The target, a bacterial carrier domain-containing protein: MTEDQIYAAIVEIISQTLDDKGLDVPEITPATEVLGDELGIDSLDLATLVSELEKKIGFDPFAKGFIEFKTVGELTKLYVR

The starting antibody Fv, with heavy and light variable domains: VH: EVQLVESGGGLVQPGGSLRLSCAASGFTFSSYVMSWVRQAPGKGLEWVSVILPEGIIGYADSVKGRFTISRHNSKNTLYLQMNSLRAEDTAVYYCARGHSREDVWGQGTTVTVSS VL: DIVMTQSPSFLSASVGDRVTITCRASQGDQADLAWYQQKPGKAPKLLIYAASKLGSGVPSRFSGSGSGTEFTLTISSLQPEDFATYYCQQTDFRLNATFGQGTKLEIK

The two are predicted to dock like this:
Amino acid sequence: MTEDQIYAAIVEIISQTLDDKGLDVPEITPATEVLGDELGIDSLDLATLVSELEKKIGFDPFAKGFIEFKTVGELTKLYVR
Amino acid sequence: EVQLVESGGGLVQPGGSLRLSCAASGFTFSSYVMSWVRQAPGKGLEWVSVILPEGIIGYADSVKGRFTISRHNSKNTLYLQMNSLRAEDTAVYYCARGHSREDVWGQGTTVTVSS
Amino acid sequence: DIVMTQSPSFLSASVGDRVTITCRASQGDQADLAWYQQKPGKAPKLLIYAASKLGSGVPSRFSGSGSGTEFTLTISSLQPEDFATYYCQQTDFRLNATFGQGTKLEIK
């Protein structure tokens, strides 16, 4: 998958998570913080996101340990091969 | 009114099994993260297990392989199947909803593992 | 595995005092930090979520701060009903959750 396709998948999953919780979906950009105040998702929602990305993309960038990220853009780049 | 009511606790021998239930009411059960948390007599809180709405599950290392969390969304019920029980599993077991701006806890059910 | 270490383990203070409890994580980032209050014989109650956000119905004298590996719960003016044990909890996206060992707060 291309970087743009990975980014779009992340945005789609976050948007669906917010919809399922009955929350408004804000504008999401590469600078948006994944666990920041704007989104209102928690670390367990992030666990779901990472699980869904592994199924869709076919690999887990966190398999070898901790990798720091904060933003949607930073998360996207972890999946780029 | 949001309520969680645990049941199924009791006295059991080491190596035995128990199934805890948590009856939920007053909210859309299927949409929430649910957890089990325990507290041994005179000790601090210990997280046991979590189940996400999507069915993804986590366990504390101390119970992994012995305990199974599950949920039955149409019955609004959370379960904890506890197998191969040990003395250190003796605790009050709480059912809890969520990790956001508002939490709900049951009153707990007591499990005693003793010969 | 993330270890949560609270300090102090025990605290004695007077009504009206400002009280600070700290929680240190062995590893940070991509995790939530919450603070809970527990009174004897009762289930815990959420005070602070997302490190600094006040839980529903929680008095404004409670506040949380911190990020990364170091977090603080502050009670700005201690009240008699604040006599309790306080726990921090970290939850990460790898589905691990860990409570600190607790801080027992007693009123002088």

The site centers on a target helix bearing S43, L44, L46, A47, T48, V50 and S51. Loops add D42 just before the helix and the aromatic F62, F66 and F69 nearby. Light D32 and the backbone of light T91 hydrogen-bond to target S43, light F93 sits against a hydrophobic patch, and heavy E54 hydrogen-bonds to target T48.

Antibody residues are labelled heavy or light and numbered sequentially along each chain. Each step is compared with the parent sequence, the best design up to that point. All structures and binding effects here come from computation, not experiment.

## Step 1: light D32E and F93S

Light D32 hydrogen-bonds to target S43 beside D42, while light F93 contacts target L46, A47, V50 and F62. The variant ranks far lower and is dropped. It has no reliable predicted pose. Disturbing the hydrogen bonds or removing the ring could each be responsible.

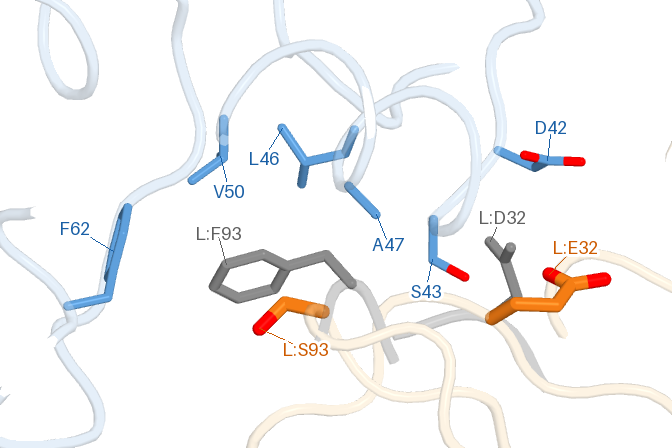
Light D32E and F93S overlaid on the parent pose, with old side chains gray, new ones orange, and target residues, including S43, L46 and F62, blue. Dashes in these pictures mark polar contacts in a single prediction; some don't hold up in repeat predictions, and the text doesn't count them.

## Step 2: light G28Q

Light G28, in CDR-L1, makes no consistent target contact. Glutamine ranks higher and enters the parent sequence. It only grazes target F66, which hardly explains the gain, though replacing a flexible glycine may steady the loop.

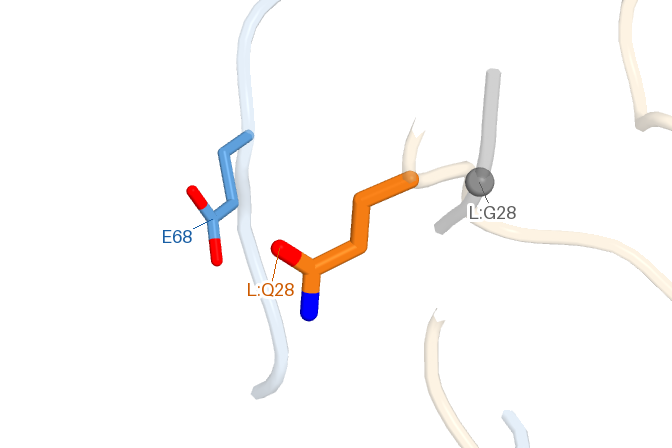
Light G28Q with target E68.

## Step 3: light D29I and R94M

Light D29 brushes target F66, and light R94, in CDR-L3, forms a salt bridge with target D60. Together the substitutions rank far lower, so the parent sequence stands. With no dependable pose to inspect, the loss cannot be assigned to either one.

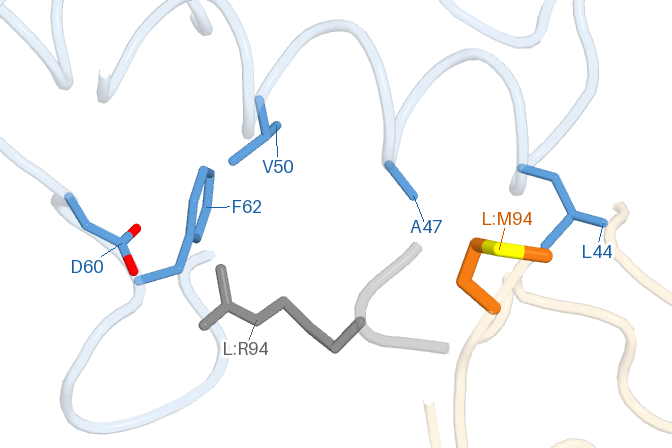
Light R94M overlaid on the parent pose, with target V50, D60 and F62.

## Step 4: heavy S100A and light D32F

Heavy S100, in CDR-H3, hydrogen-bonds to target D42, and light D32 to neighboring target S43. This pair ranks far lower and is discarded. Its placement is uncertain, but neither new side chain can hydrogen-bond, which probably suits this polar spot poorly.

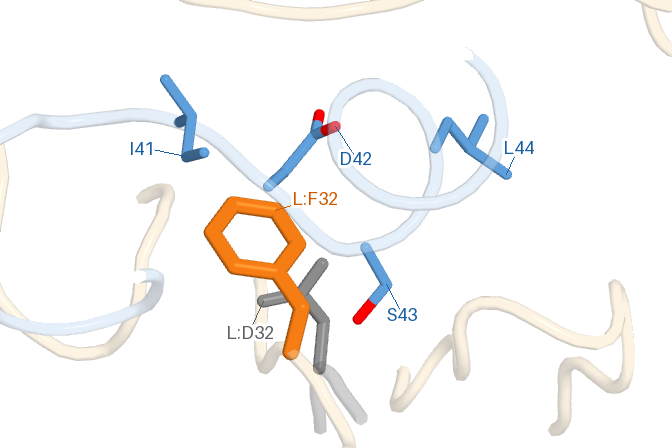
Light D32F with target I41, D42, S43 and L44.

## Step 5: light D92N

Light D92 makes glancing contact with target S43 and L44. Asparagine ranks about the same and is not adopted. It keeps those faint contacts, while light F93 gains contact with target A47 and heavy S100 loses its bond to target D42. The negative charge at light 92 appears dispensable.

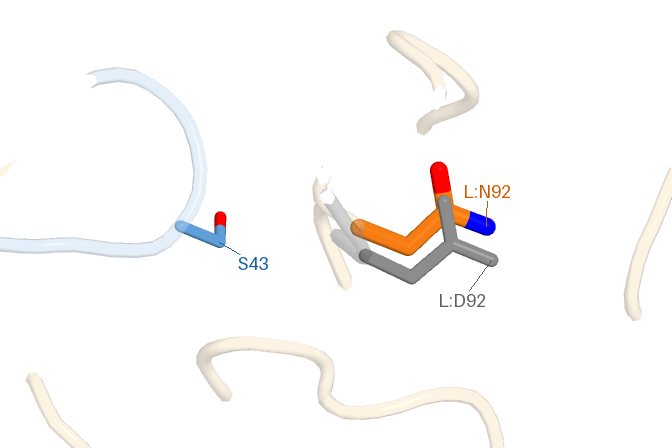
Light D92N with target S43.

## Step 6: light R94L

Light R94 pairs with target D60. With leucine the ranking is essentially unchanged, and the parent sequence stays. Leucine lies against target F62 and F66, and light F93 picks up target A47. Hydrophobic contact seems to offset the lost salt bridge.

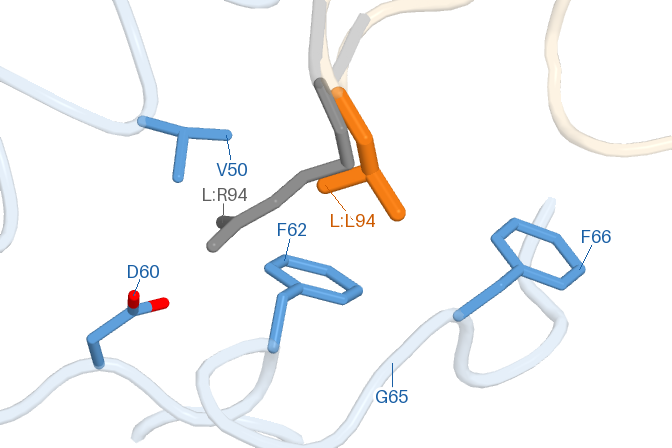
Light R94L with target D60, F62 and F66.

## Step 7: light L95F

Light L95 rests on A47 of the target helix. Phenylalanine ranks far lower, so leucine remains. No trustworthy pose emerges, but a rigid ring may be too bulky this close to the helix.

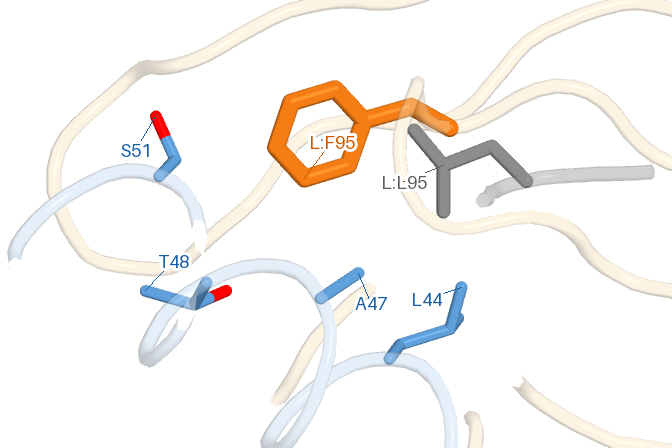
Light L95F with target L44, A47, T48 and S51.

## Step 8: heavy S100R and light D32H

Heavy S100 hydrogen-bonds to target D42, and light D32 to both the side chain and backbone of target S43. The combination ranks far lower and is set aside. Arginine reaches the backbone of target G40, while histidine contacts target L35 and D42 and bonds to S43 only through its own backbone. Losing aspartate's hold on target S43 is a plausible cause, though neither substitution is tested alone.

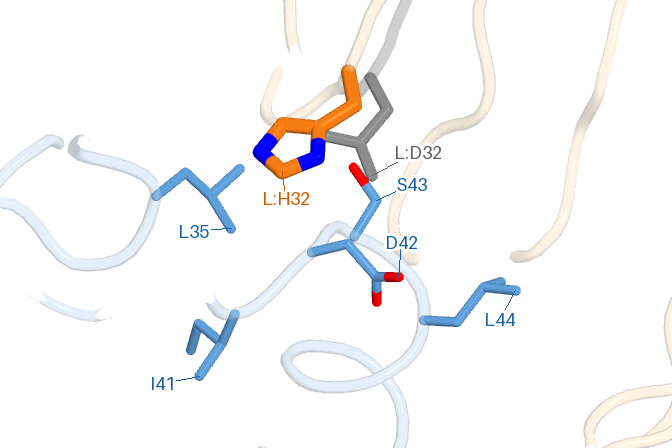
Light D32H with target L35, D42 and S43.

## Step 9: light D29R

Light D29 only skims target F66. Arginine ranks higher and is carried forward. It packs more fully against F66, although heavy S100 loses its bond to target D42 and light T91 its contact with target L44. A long, positive side chain probably suits both the aromatic ring and the acidic target better than aspartate does.

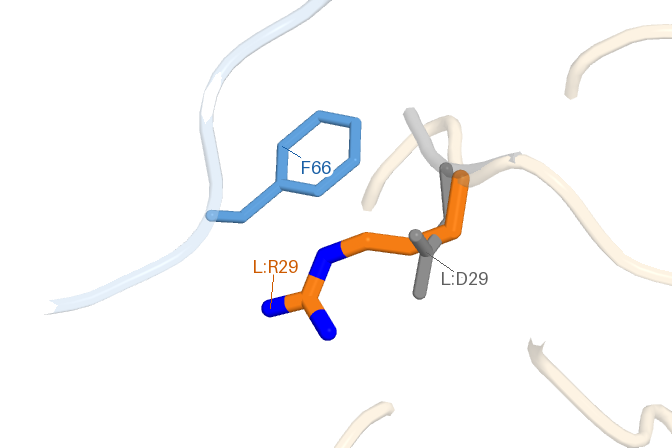
Light D29R with target F66.

## Step 10: heavy L52M and light R94Y

Heavy L52, in CDR-H2, touches target L44, while light R94 now contacts target F62 as well as D60. The result ranks far lower, and neither substitution is kept. The pose is too uncertain to show whether methionine, tyrosine or both fit poorly.

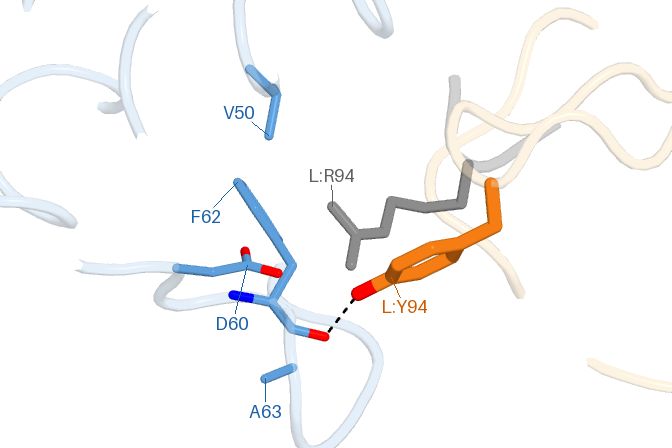
Light R94Y with target V50, D60, F62 and A63.

## Step 11: light D92L

Light D92 lies just within reach of target S43 and L44. Leucine ranks far lower and is rejected. The complex cannot be modelled confidently. Since the similarly sized asparagine is tolerated, polarity may matter here, perhaps for the shape of CDR-L3.

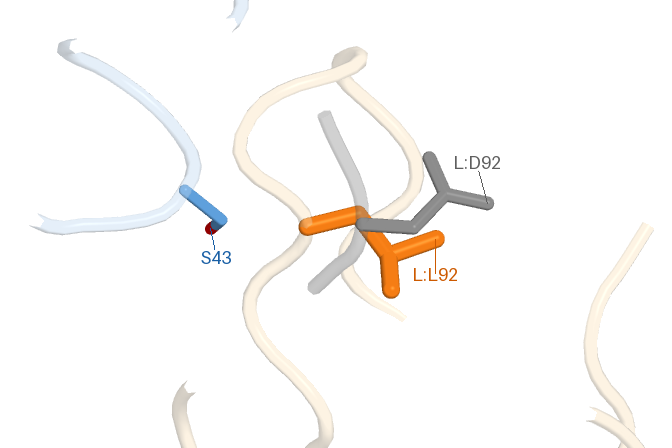
Light D92L overlaid on the parent pose, with target S43.

## Step 12: heavy I56H and light F93L

Heavy I56 contacts target T48 and S51, and light F93 nestles among target L46, V50, F62 and F69. The variant ranks far lower, leaving the parent sequence in place. Histidine hydrogen-bonds to target S51, while leucine gains target A47 but misses V50 and F69. The pose shifts, bringing heavy E54 near the like-charged target E52 and breaking CDR-L1 contacts with target F66 and F69. Leucine may underfill the patch, though histidine could also drive the shift.

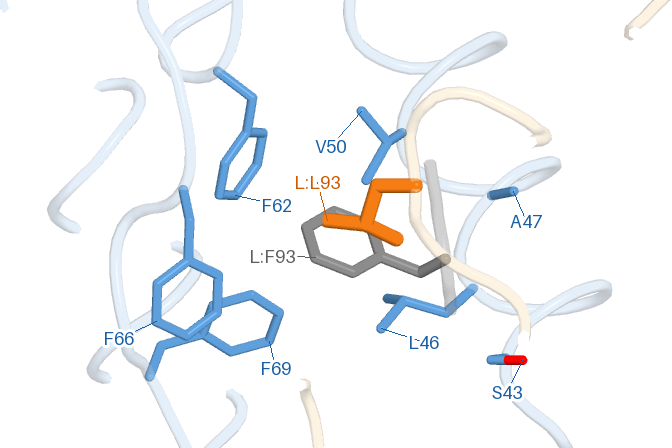
Light F93L with target L46, V50, F62 and F69.

## Step 13: light T91G and L95Q

The backbone of light T91 hydrogen-bonds to target S43, and light L95 covers target A47. Ranking far lower, the pair goes no further. No clear pose is predicted. Glycine may loosen the loop, and glutamine may put a polar group against a nonpolar surface.

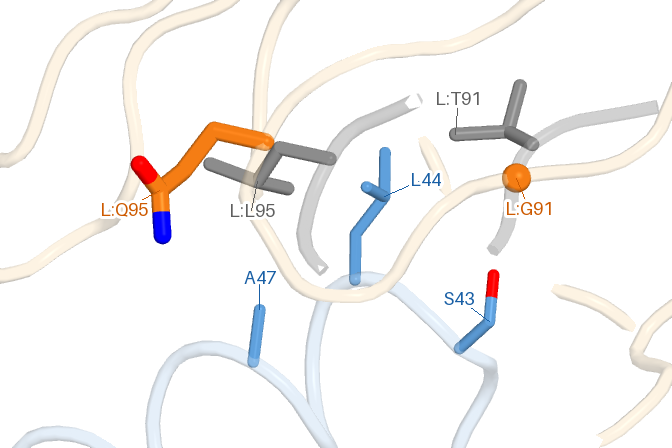
Light T91G and L95Q with target S43, L44 and A47.

## Step 14: heavy E54Q and light R94S

Heavy E54 touches and hydrogen-bonds to target T48, while light R94 engages target D60 and F62. This design ranks far lower and is dropped. Its contacts are unresolved. Serine may be too small to replace arginine's interactions, but glutamine could also weaken the bond to target T48.

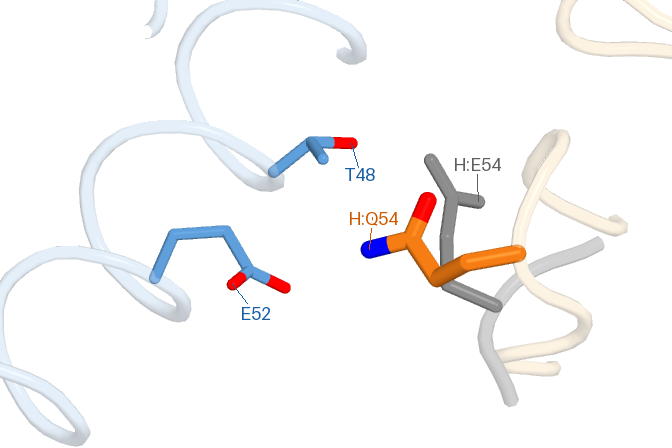
Heavy E54Q with target T48 and E52.

## Step 15: heavy I56L and light R94M

Heavy I56 lies against target T48 and S51, and light R94 against target D60 and F62. The pair ranks higher, and both are kept. Leucine retains only target S51, methionine settles on target G65 and F66, and light T91 regains target L44. Flexible, nonpolar methionine may fit this target loop well, but the credit cannot be divided. Its presence here points to light D29I as the likelier problem in step 3, although the backgrounds differ.

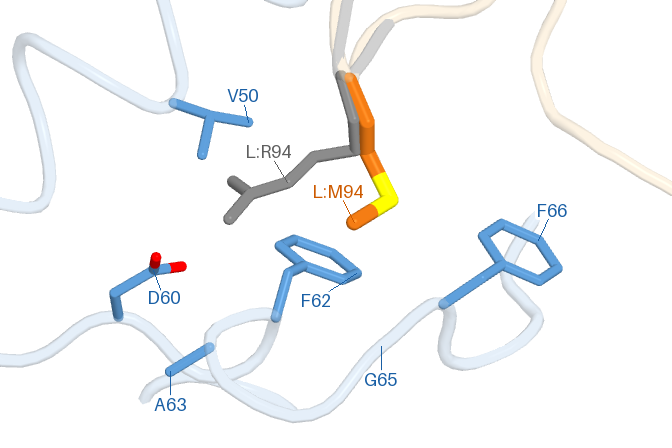
Light R94M with target D60, F62, G65 and F66.

## What the predictions favor

The best design carries heavy I56L and light G28Q, D29R and R94M. It ranks far higher than the start and has a confidently predicted interface.

Its sequence: VH: EVQLVESGGGLVQPGGSLRLSCAASGFTFSSYVMSWVRQAPGKGLEWVSVILPEGLIGYADSVKGRFTISRHNSKNTLYLQMNSLRAEDTAVYYCARGHSREDVWGQGTTVTVSS VL: DIVMTQSPSFLSASVGDRVTITCRASQQRQADLAWYQQKPGKAPKLLIYAASKLGSGVPSRFSGSGSGTEFTLTISSLQPEDFATYYCQQTDFMLNATFGQGTKLEIK

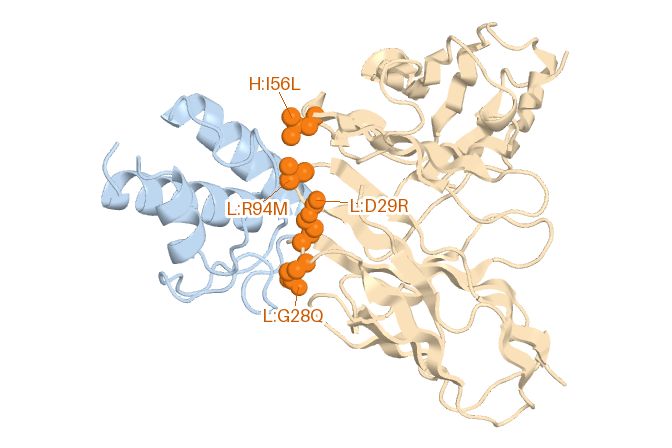
The final complex, with the target pale blue, the antibody pale orange and substituted side chains as orange spheres.

The predictions favor a polar anchor beside hydrophobic packing. Target S43 is held by the short aspartate at light 32, despite nearby target D42, and by the light T91 backbone. Heavy V33, L52 and H99 surround target L44, heavy E54 hydrogen-bonds to target T48, and leucines at light 95 and heavy 56 meet target A47 and S51. The ring of light F93 fills the patch formed by target L46, V50, F62, F66 and F69.

Along the target's aromatic loop, light Q30 bonds to the F69 backbone, and the favored choices are glutamine at light 28, arginine at light 29 and, together with heavy L56, methionine at light 94. The salt bridge to target D60 appears replaceable by nonpolar contact.

The clearest things to avoid are phenylalanine at light 95 and leucine in place of a small polar residue at light 92. Replacing light D32 or F93 also looks unfavorable, though that evidence comes only from paired substitutions.